# Nanobody designs against ribosomal silencing factor RsfS

The target was ribosomal silencing factor RsfS from Bacteroidota.

Target sequence: MLESISATTRQRQHKSTRLHKNSKIITSIIRAIQEKKGQRIVSLDLRKIPEAIADFFIICEADNSIQIKAIAEHVEEYVKQQVGESPYRQEGYTALKWVLLDYVNVVVHIFYPETRQFYKLEEMWSDAEQTEFPDA

Starting nanobody, numbered sequentially rather than by an antibody scheme: QVQLQESGGGLVQAGGSLRLSCAASGSRQEKGIEGWYRQAPGKQREFVAISQSRPFYLAGSVKGRFTISRDNAKNTVYLQMNSLEPEDTAVYYCNVSQAETHYWGQGTQVTVSA

Predicted complex (target, then binder):
Amino acid sequence: MLESISATTRQRQHKSTRLHKNSKIITSIIRAIQEKKGQRIVSLDLRKIPEAIADFFIICEADNSIQIKAIAEHVEEYVKQQVGESPYRQEGYTALKWVLLDYVNVVVHIFYPETRQFYKLEEMWSDAEQTEFPDA
Amino acid sequence: QVQLQESGGGLVQAGGSLRLSCAASGSRQEKGIEGWYRQAPGKQREFVAISQSRPFYLAGSVKGRFTISRDNAKNTVYLQMNSLEPEDTAVYYCNVSQAETHYWGQGTQVTVSA
């Protein structure tokens, strides 16, 4: 008389599961950024912010378009290797001033420095808990 | 060069709706980063909505009421504003960022009466 009713309920709750700051996808993203010398690496924990579209933003910058592309490609490759995930969407590969890798619950932002200074995502999301990570 | 022209502003009663349009003309190499900003009298210009792959920022005061979208065929960015409040009164500007250059429209006035 074991019932499968509880299994159906579990599927719906899985869609709402929040990431944690130590989730493997997040640590893999940060490591991939560091391996390609991404700078000023910051995470924003958005989990307590009801209007947020993701659980985390991970933000970094690089000094030129070649390095921005290298970081973005390495993040995609490393995350796929480590956790089997590909971005739901990716944008910015033509201009390489703001590359966005959208993994749904975590969004990676790779900026040219002046573009980062214009948008100041940390200030837009000032209610988020911010964590800084060392440059490699 | 990109030229931007906002339209769709006007006077509306509280609870009403407006749809702002931002028509872009000139050469665009990609969609870029698109957004809406507003400036009320005596206040600094503030972000309302920005998008690159999907709307990823909506100001807390407009969440659930405003939506940013795009029509690629018309090269036009929209801001749908619902449930308008007097506090939404401002000049609304669109912004397109392409290759480190920021393009701004001239602004369109939105006035929400009580």

All structures and outcomes here were computed predictions of the binding interface, not measurements.

Trial 1. I33K + S53G + E100D changed one residue in each of the binder's CDR1, CDR2 and CDR3 loops. The starting design had no reliable pose, so the old residues had no assignable contacts. Against that design, the variant's predicted binding was judged worse. It had no reliable pose either, which left no structural explanation, and the start remained the working design.

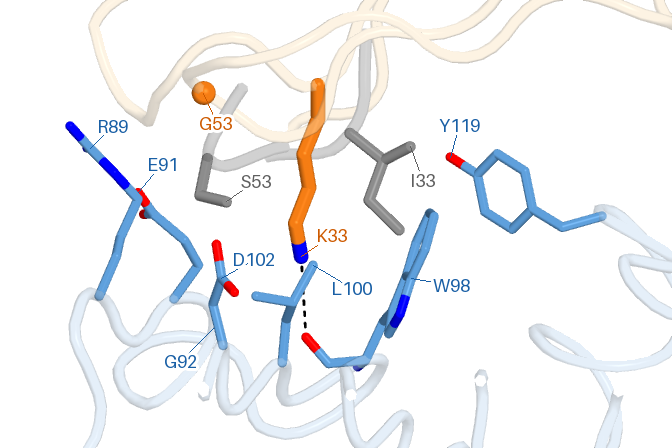
S53G and I33K are shown with target residues including Glu91, Trp98 and Tyr119, with old side chains in gray, new ones in orange and target residues in blue. The close-ups each come from a single predicted structure, whose polar contacts are dashed; some don't hold up in repeat predictions, and the text doesn't count them.

Trial 2. G32P + P55F + Y57F + A99D altered CDR1, two CDR2 positions and CDR3, again with no known contacts to start from. The predicted binding call was a gain, and all four mutations entered the working design. A defined pose appeared. Binder Phe55 lay against target Ile53, Phe57, Leu100, Asp102 and Val107, while binder Phe57 met target Phe57, Leu121, Met124 and Trp125. Binder Pro32 and Asp99 made no lasting contact. The two rings probably anchored CDR2 by covering a largely hydrophobic surface, although no mutation was tested alone.

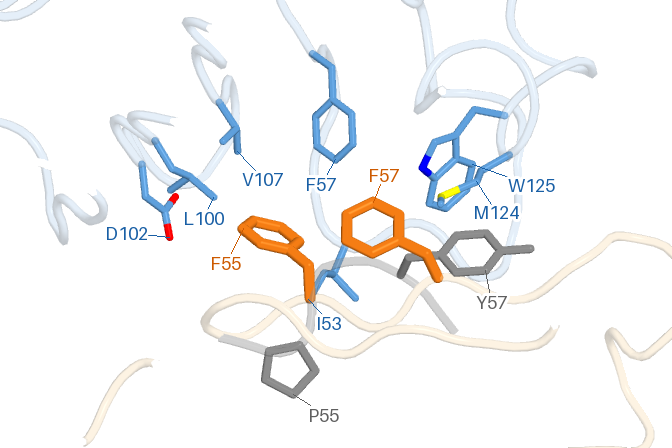
P55F and Y57F are shown with target Ile53, Phe57, Leu100, Val107, Met124 and Trp125.

Trial 3. Q52Y + E100D replaced binder Gln52 in CDR2, which rested on target Trp98, and binder Glu100 in CDR3, which rested on target Lys97. The pair likely made the nanobody a much tighter binder in the prediction, and both were carried forward. The pose shifted. Binder Tyr52 packed against target Glu91, Trp98 and Leu100 and hydrogen-bonded to the backbone of Gly92 and Trp98. Binder Asp100 stayed against target Lys97 and added a salt bridge to it. Tyrosine plausibly suited this site by offering both a broad ring and hydrogen bonding, but the salt bridge and the new pose may have shared the credit.

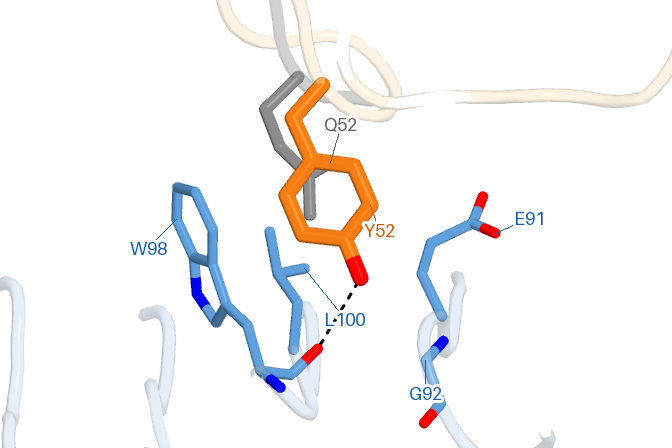
Q52Y is shown with target Glu91, Gly92, Trp98 and Leu100.

Trial 4. E34A + S53G + L58T shortened three binder side chains. Glu34 in CDR1 had no persistent partner, while in CDR2 Ser53 lay against target Glu91 and Leu58 grazed target Met124. Relative to the working design, the modelled interaction was weaker, and the set was dropped. Binder Ala34 stayed clear of the target, Gly53 only brushed target Glu91, and Thr58 still grazed Met124. In the binder framework, Lys63 gained contact with target Glu51 but lost its hydrogen bond to the Met124 backbone. That lost bond may have mattered, since little changed at the mutated sites.

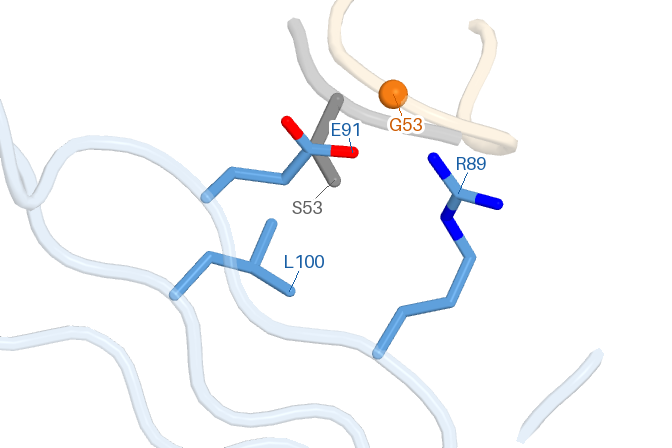
S53G is shown with target Arg89, Glu91 and Leu100.

Trial 5. I50M + S53D + L58I lay entirely in CDR2. Binder Ile50 had packed against target Trp98, Tyr119 and Met124, Ser53 against Glu91, and Leu58 lightly against Met124. With these mutations the complex was predicted to form less readily, so none was kept. Binder Met50 retained the same partners, Ile58 lost steady contact, and Lys63 again lost its backbone bond. Binder Asp53 touched target Arg89, Glu91 and Leu100 and formed a salt bridge with Arg89, but it also sat close to the acidic Glu91 and Asp102. Repulsion from these neighbors may have outweighed the new ion pair.

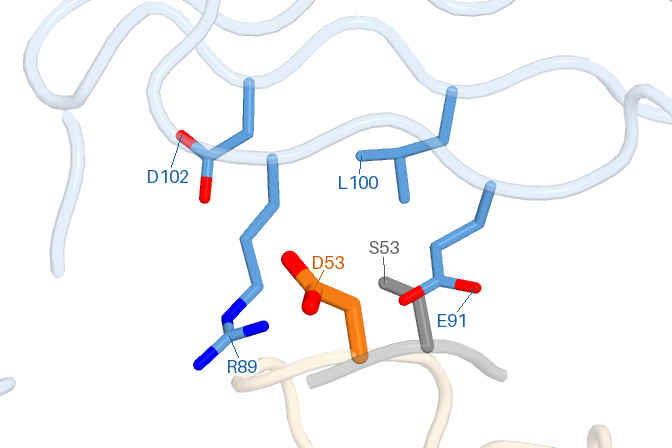
S53D is shown with target Arg89, Glu91, Leu100 and Asp102.

Trial 6. I50R + H102W replaced binder Ile50, which sat among target Trp98, Tyr119 and Met124, and binder His102 in CDR3, which lay on target Phe118. I read the prediction as a loss for binding, and the working design stood. Binder Arg50 kept target Trp98 and Tyr119 but not Met124, and the hydrogen bond from binder Lys63 disappeared. Binder Trp102 stayed on target Phe118 and added a hydrogen bond to Tyr119. One plausible cost was placing a charge in a hydrophobic patch with no acidic partner.

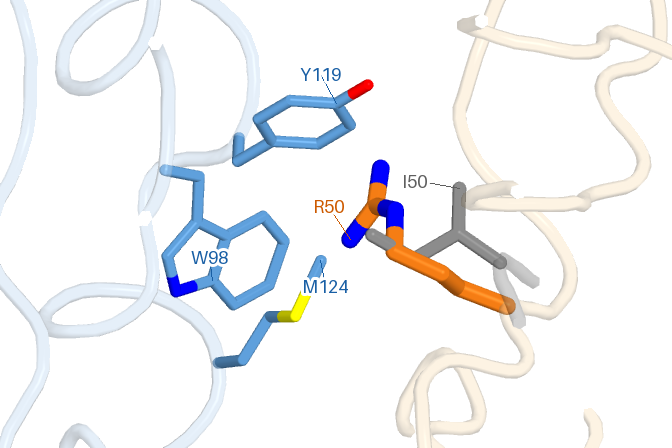
I50R is shown with target Trp98, Tyr119 and Met124.

Trial 7. I50F + R54L + F57L changed binder Ile50 and two of its CDR2 neighbors. Ile50 had the same partners as before. Arg54 formed a salt bridge with target Asp102 and a hydrogen bond to the Val104 backbone, and binder Phe57 contacted target Phe57, Leu121, Met124 and Trp125. Compared with the working design, predicted binding was judged far worse, and the variant was discarded. Binder Phe50 added target Leu121, but Leu54 touched only target Ile5, and Leu57 kept only Met124 and Trp125. Binder Phe55 traded target Asp102 and Val107 for His109, and binder Lys63 lost its bond. Removing a charged anchor and an aromatic one together probably unseated the loop.

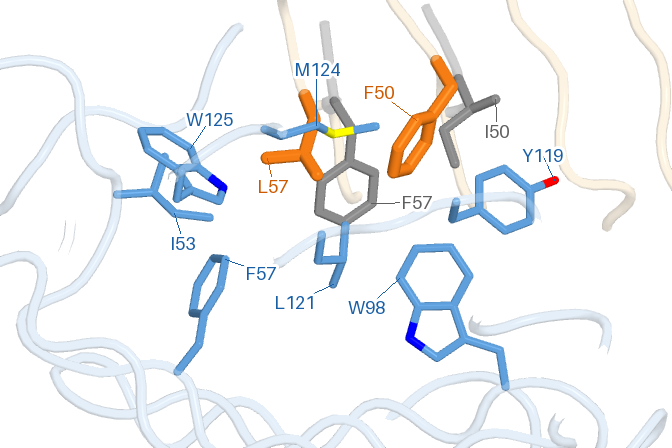
F57L and I50F are shown with target Phe57, Trp98, Tyr119, Leu121, Met124 and Trp125.

Trial 8. I33K + L58T + H102E replaced binder Ile33, which packed on target Trp98 and Tyr119, Leu58, which grazed Met124, and His102, which lay on Phe118. The computed binding call was a gain, and all three joined the working design. The mutated sites did not explain it: binder Lys33 only brushed target Tyr119, Thr58 still grazed Met124, and Glu102 had no stable contact. Instead, the binder framework moved in, with Tyr37 packing against and hydrogen-bonding to target Tyr119, and Phe47 meeting target Phe118. Binder Ser53 left target Glu91, and binder Asp100 lost Lys97 and its salt bridge. Releasing the loop contacts may have let the framework aromatics settle onto the target helix.

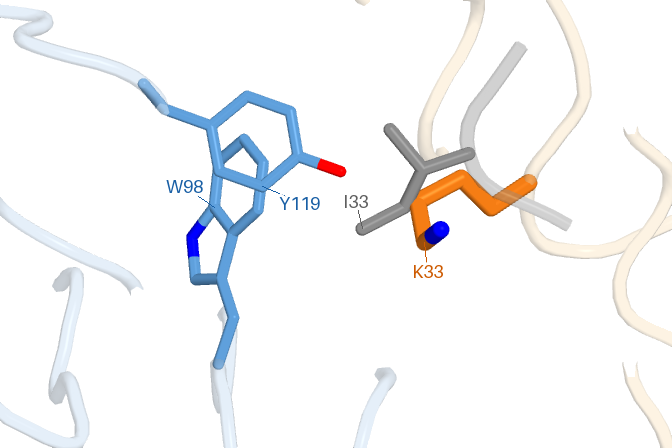
I33K is shown with target Trp98 and Tyr119.

Trial 9. Q29F + S97D changed binder residues in CDR1 and CDR3 that had no consistent contact with the target. The prediction made this neither a tighter nor a looser binder, and it was not adopted. Neither new side chain engaged the target, although binder Lys31 came near the like-charged target Arg89. Both positions seemed to lie outside the interface.

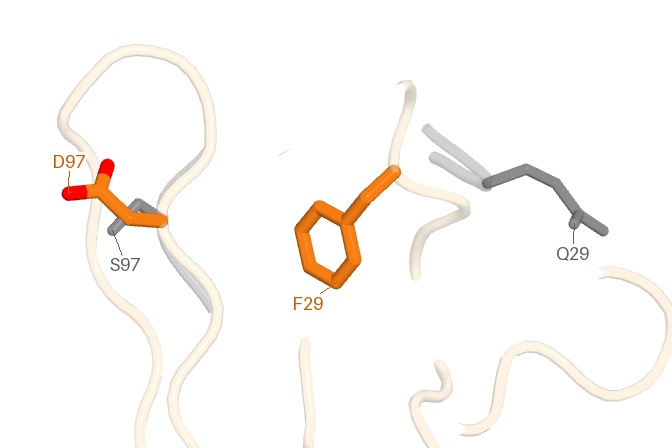
Q29F and S97D are shown with the old binder laid onto the new pose and no target residue close enough to draw.

Trial 10. I50L + Y52L + S53Q + T58E reworked CDR2. Binder Ile50 now touched target Trp98 and Tyr119, and Tyr52 covered Glu91, Trp98 and Leu100 while bonding to the Trp98 backbone. Binder Ser53 lay on target Leu100, and Thr58 grazed Met124. The modelled interaction was neither stronger nor weaker, so the working design was retained. Binder Leu50 kept only target Trp98, Leu52 kept Glu91 and Trp98 without the hydrogen bond, and Glu58 stayed marginal. Binder Tyr37 stopped packing on target Tyr119. In return, binder Gln53 hydrogen-bonded to target Glu91 and the Gln90 backbone, and binder Arg54 packed on target Ile53. These gains may have offset the losses.

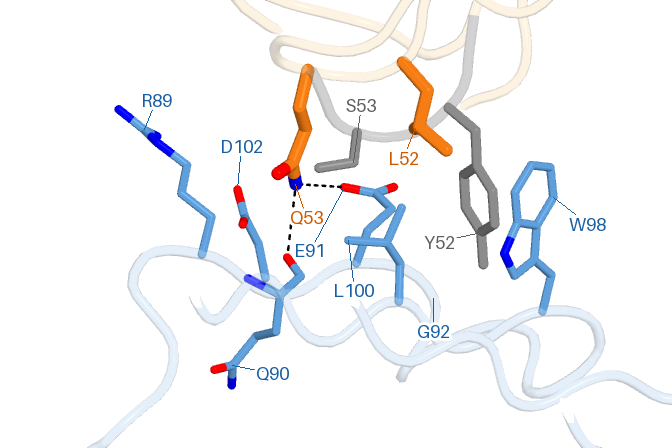
Y52L and S53Q are shown with target residues including Gln90, Glu91, Trp98 and Leu100.

Trial 11. E30S + S53G + Q98L replaced binder Ser53, which touched target Leu100, along with Glu30 in CDR1 and Gln98 in CDR3, which had no regular partners. The complex was predicted to form about as readily, and the mutations were left behind. Binder Ser30 and Leu98 stayed off the target, Gly53 skimmed target Arg89 and Glu91, and binder Tyr37 lost its packing on target Tyr119. The serine's small contact apparently contributed little.

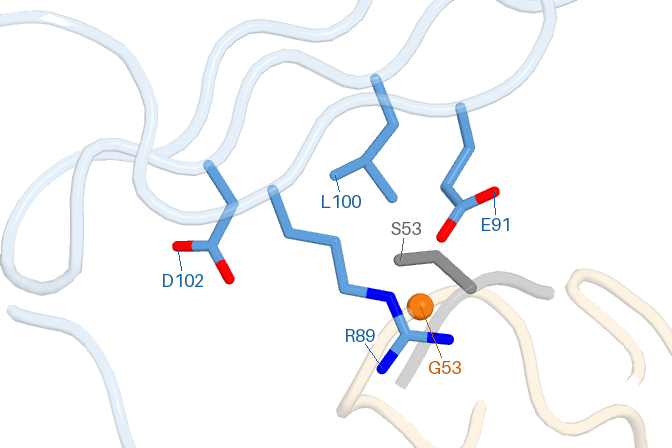
S53G is shown with target Arg89, Glu91, Leu100 and Asp102.

Trial 12. Y52N + F57S + A59P changed three CDR2 residues. Binder Tyr52 covered target Glu91, Trp98 and Leu100, binder Phe57 now nestled among target Phe57, Trp98, His109, Leu121 and Met124, and binder Ala59 had no steady partner. To my eye the prediction was a large loss for binding, and the set was rejected. No reliable pose remained. Swapping two central rings for small polar groups probably removed too much packing, and the proline may also have distorted the loop.

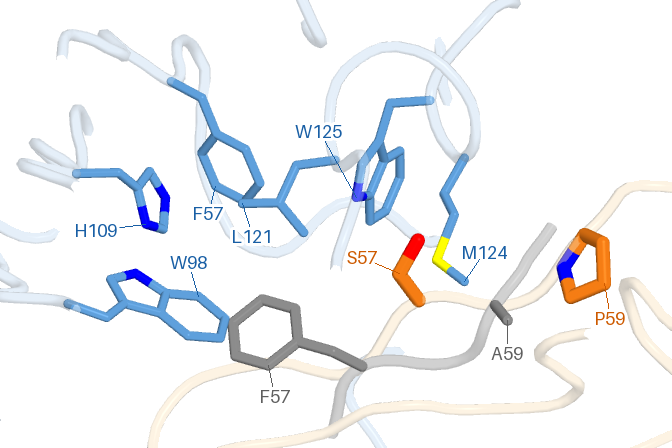
F57S and A59P are shown with target Phe57, Trp98, His109, Leu121, Met124 and Trp125.

Trial 13. S53N + F56W + F57Y + D100K replaced binder Ser53 on target Leu100, Phe56 at the edge of Met124, Phe57 in its hydrophobic pocket, and Asp100, which now rested on target Thr94. Set against the working design, predicted binding was judged far worse, and nothing was carried forward. The contacts gave little explanation. Binder Trp56, Tyr57 and Lys100 kept their predecessors' partners, while Asn53 added target Arg89 and Glu91 and a hydrogen bond to Asp102. Burying the hydroxyl of binder Tyr57 may have been costly, which would fit the gain that accompanied Y57F in trial 2, but the charge reversal at binder position 100 was another candidate.

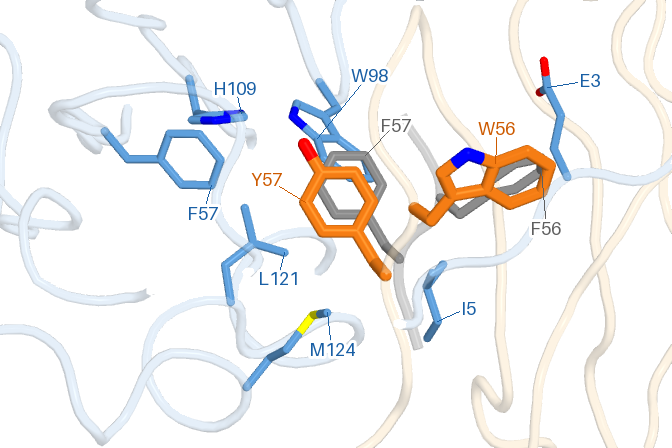
F57Y and F56W are shown with target residues including Phe57, Trp98, His109, Leu121 and Met124.

Trial 14. E30S + S53G repeated trial 11 without Q98L, again removing the unengaged binder Glu30 and the Ser53 that touched target Leu100. The predicted binding call was no change, and the working design stayed. Binder Ser30 found no partner, and Gly53 just reached target Glu91. The matching outcomes suggested that Q98L had done little and that this design tolerated glycine at position 53.

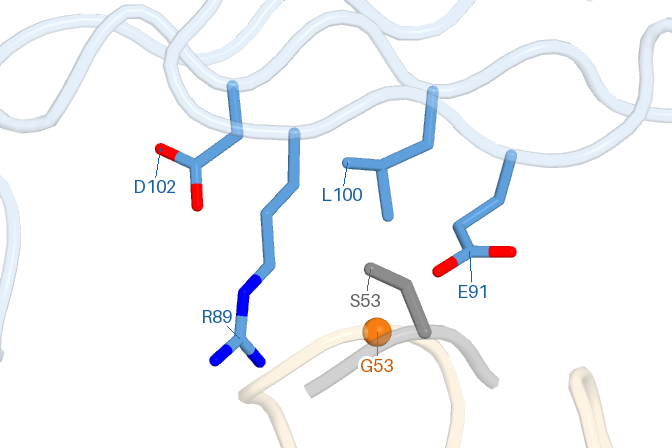
S53G is shown with target Arg89, Glu91, Leu100 and Asp102.

Trial 15. Y52M + D100Q replaced binder Tyr52, with its packing on target Glu91, Trp98 and Leu100 and its backbone hydrogen bond, and binder Asp100 on target Thr94. By the prediction, the pair likely made a looser binder, and it was not kept. Binder Met52 held target Trp98 and Leu100 but lost Glu91 and the hydrogen bond. Binder Gln100 stayed on target Thr94, and binder Ser53 picked up Glu91. Losing the tyrosine was the likelier cause, as no new hydrogen bonds compensated as they may have in trial 10, though D100Q could not be excluded.

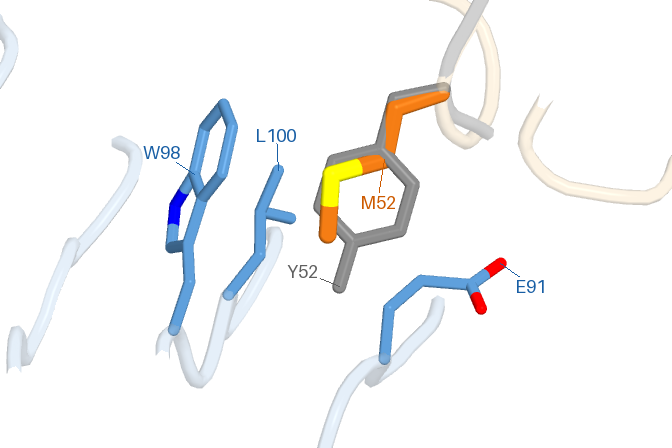
Y52M is shown with target Glu91, Trp98 and Leu100, with the old binder laid onto the new pose.

The best design overall came from trial 8 and carried G32P + I33K + Q52Y + P55F + Y57F + L58T + A99D + E100D + H102E. It was predicted to bind far better than the start, with a confidently modelled interface.

Final sequence: QVQLQESGGGLVQAGGSLRLSCAASGSRQEKPKEGWYRQAPGKQREFVAISYSRFFFTAGSVKGRFTISRDNAKNTVYLQMNSLEPEDTAVYYCNVSQDDTEYWGQGTQVTVSA

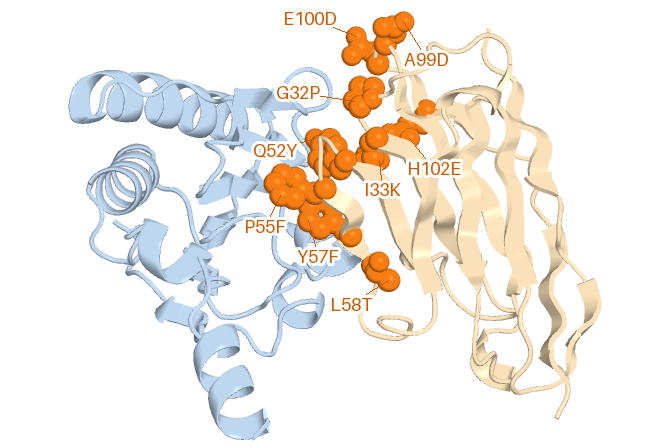
The whole final complex is shown with the target in pale blue, the binder in pale orange and the side chains that differ from the start as orange spheres.

The predictions favored a binder whose CDR2 covered the target's hydrophobic strand surface and adjoining helix. That meant phenylalanine at binder position 55, against target Ile53, Phe57, Leu100 and Val107, and at 57, against target Phe57, Trp98, His109, Leu121 and Met124. They favored tyrosine at 52 for packing and backbone bonding at target Trp98, arginine at 54 to pair with target Asp102, and a branched aliphatic side chain at 50. Support came from binder framework Tyr37 and Phe47 on target Phe118 and Tyr119, and from binder Lys63 bonding to the target Met124 backbone.

Binder position 53 accepted serine, glycine or glutamine in the later designs, and positions 29, 30, 97 and 98 seemed to matter little. The predictions disfavored variants with arginine at binder position 50, aspartate at 53 beside the target's acidic residues, leucine at 54, small polar residues at 52 and 57, or leucine or tyrosine at 57. Every trial combined mutations, so these single-position preferences remained inferences.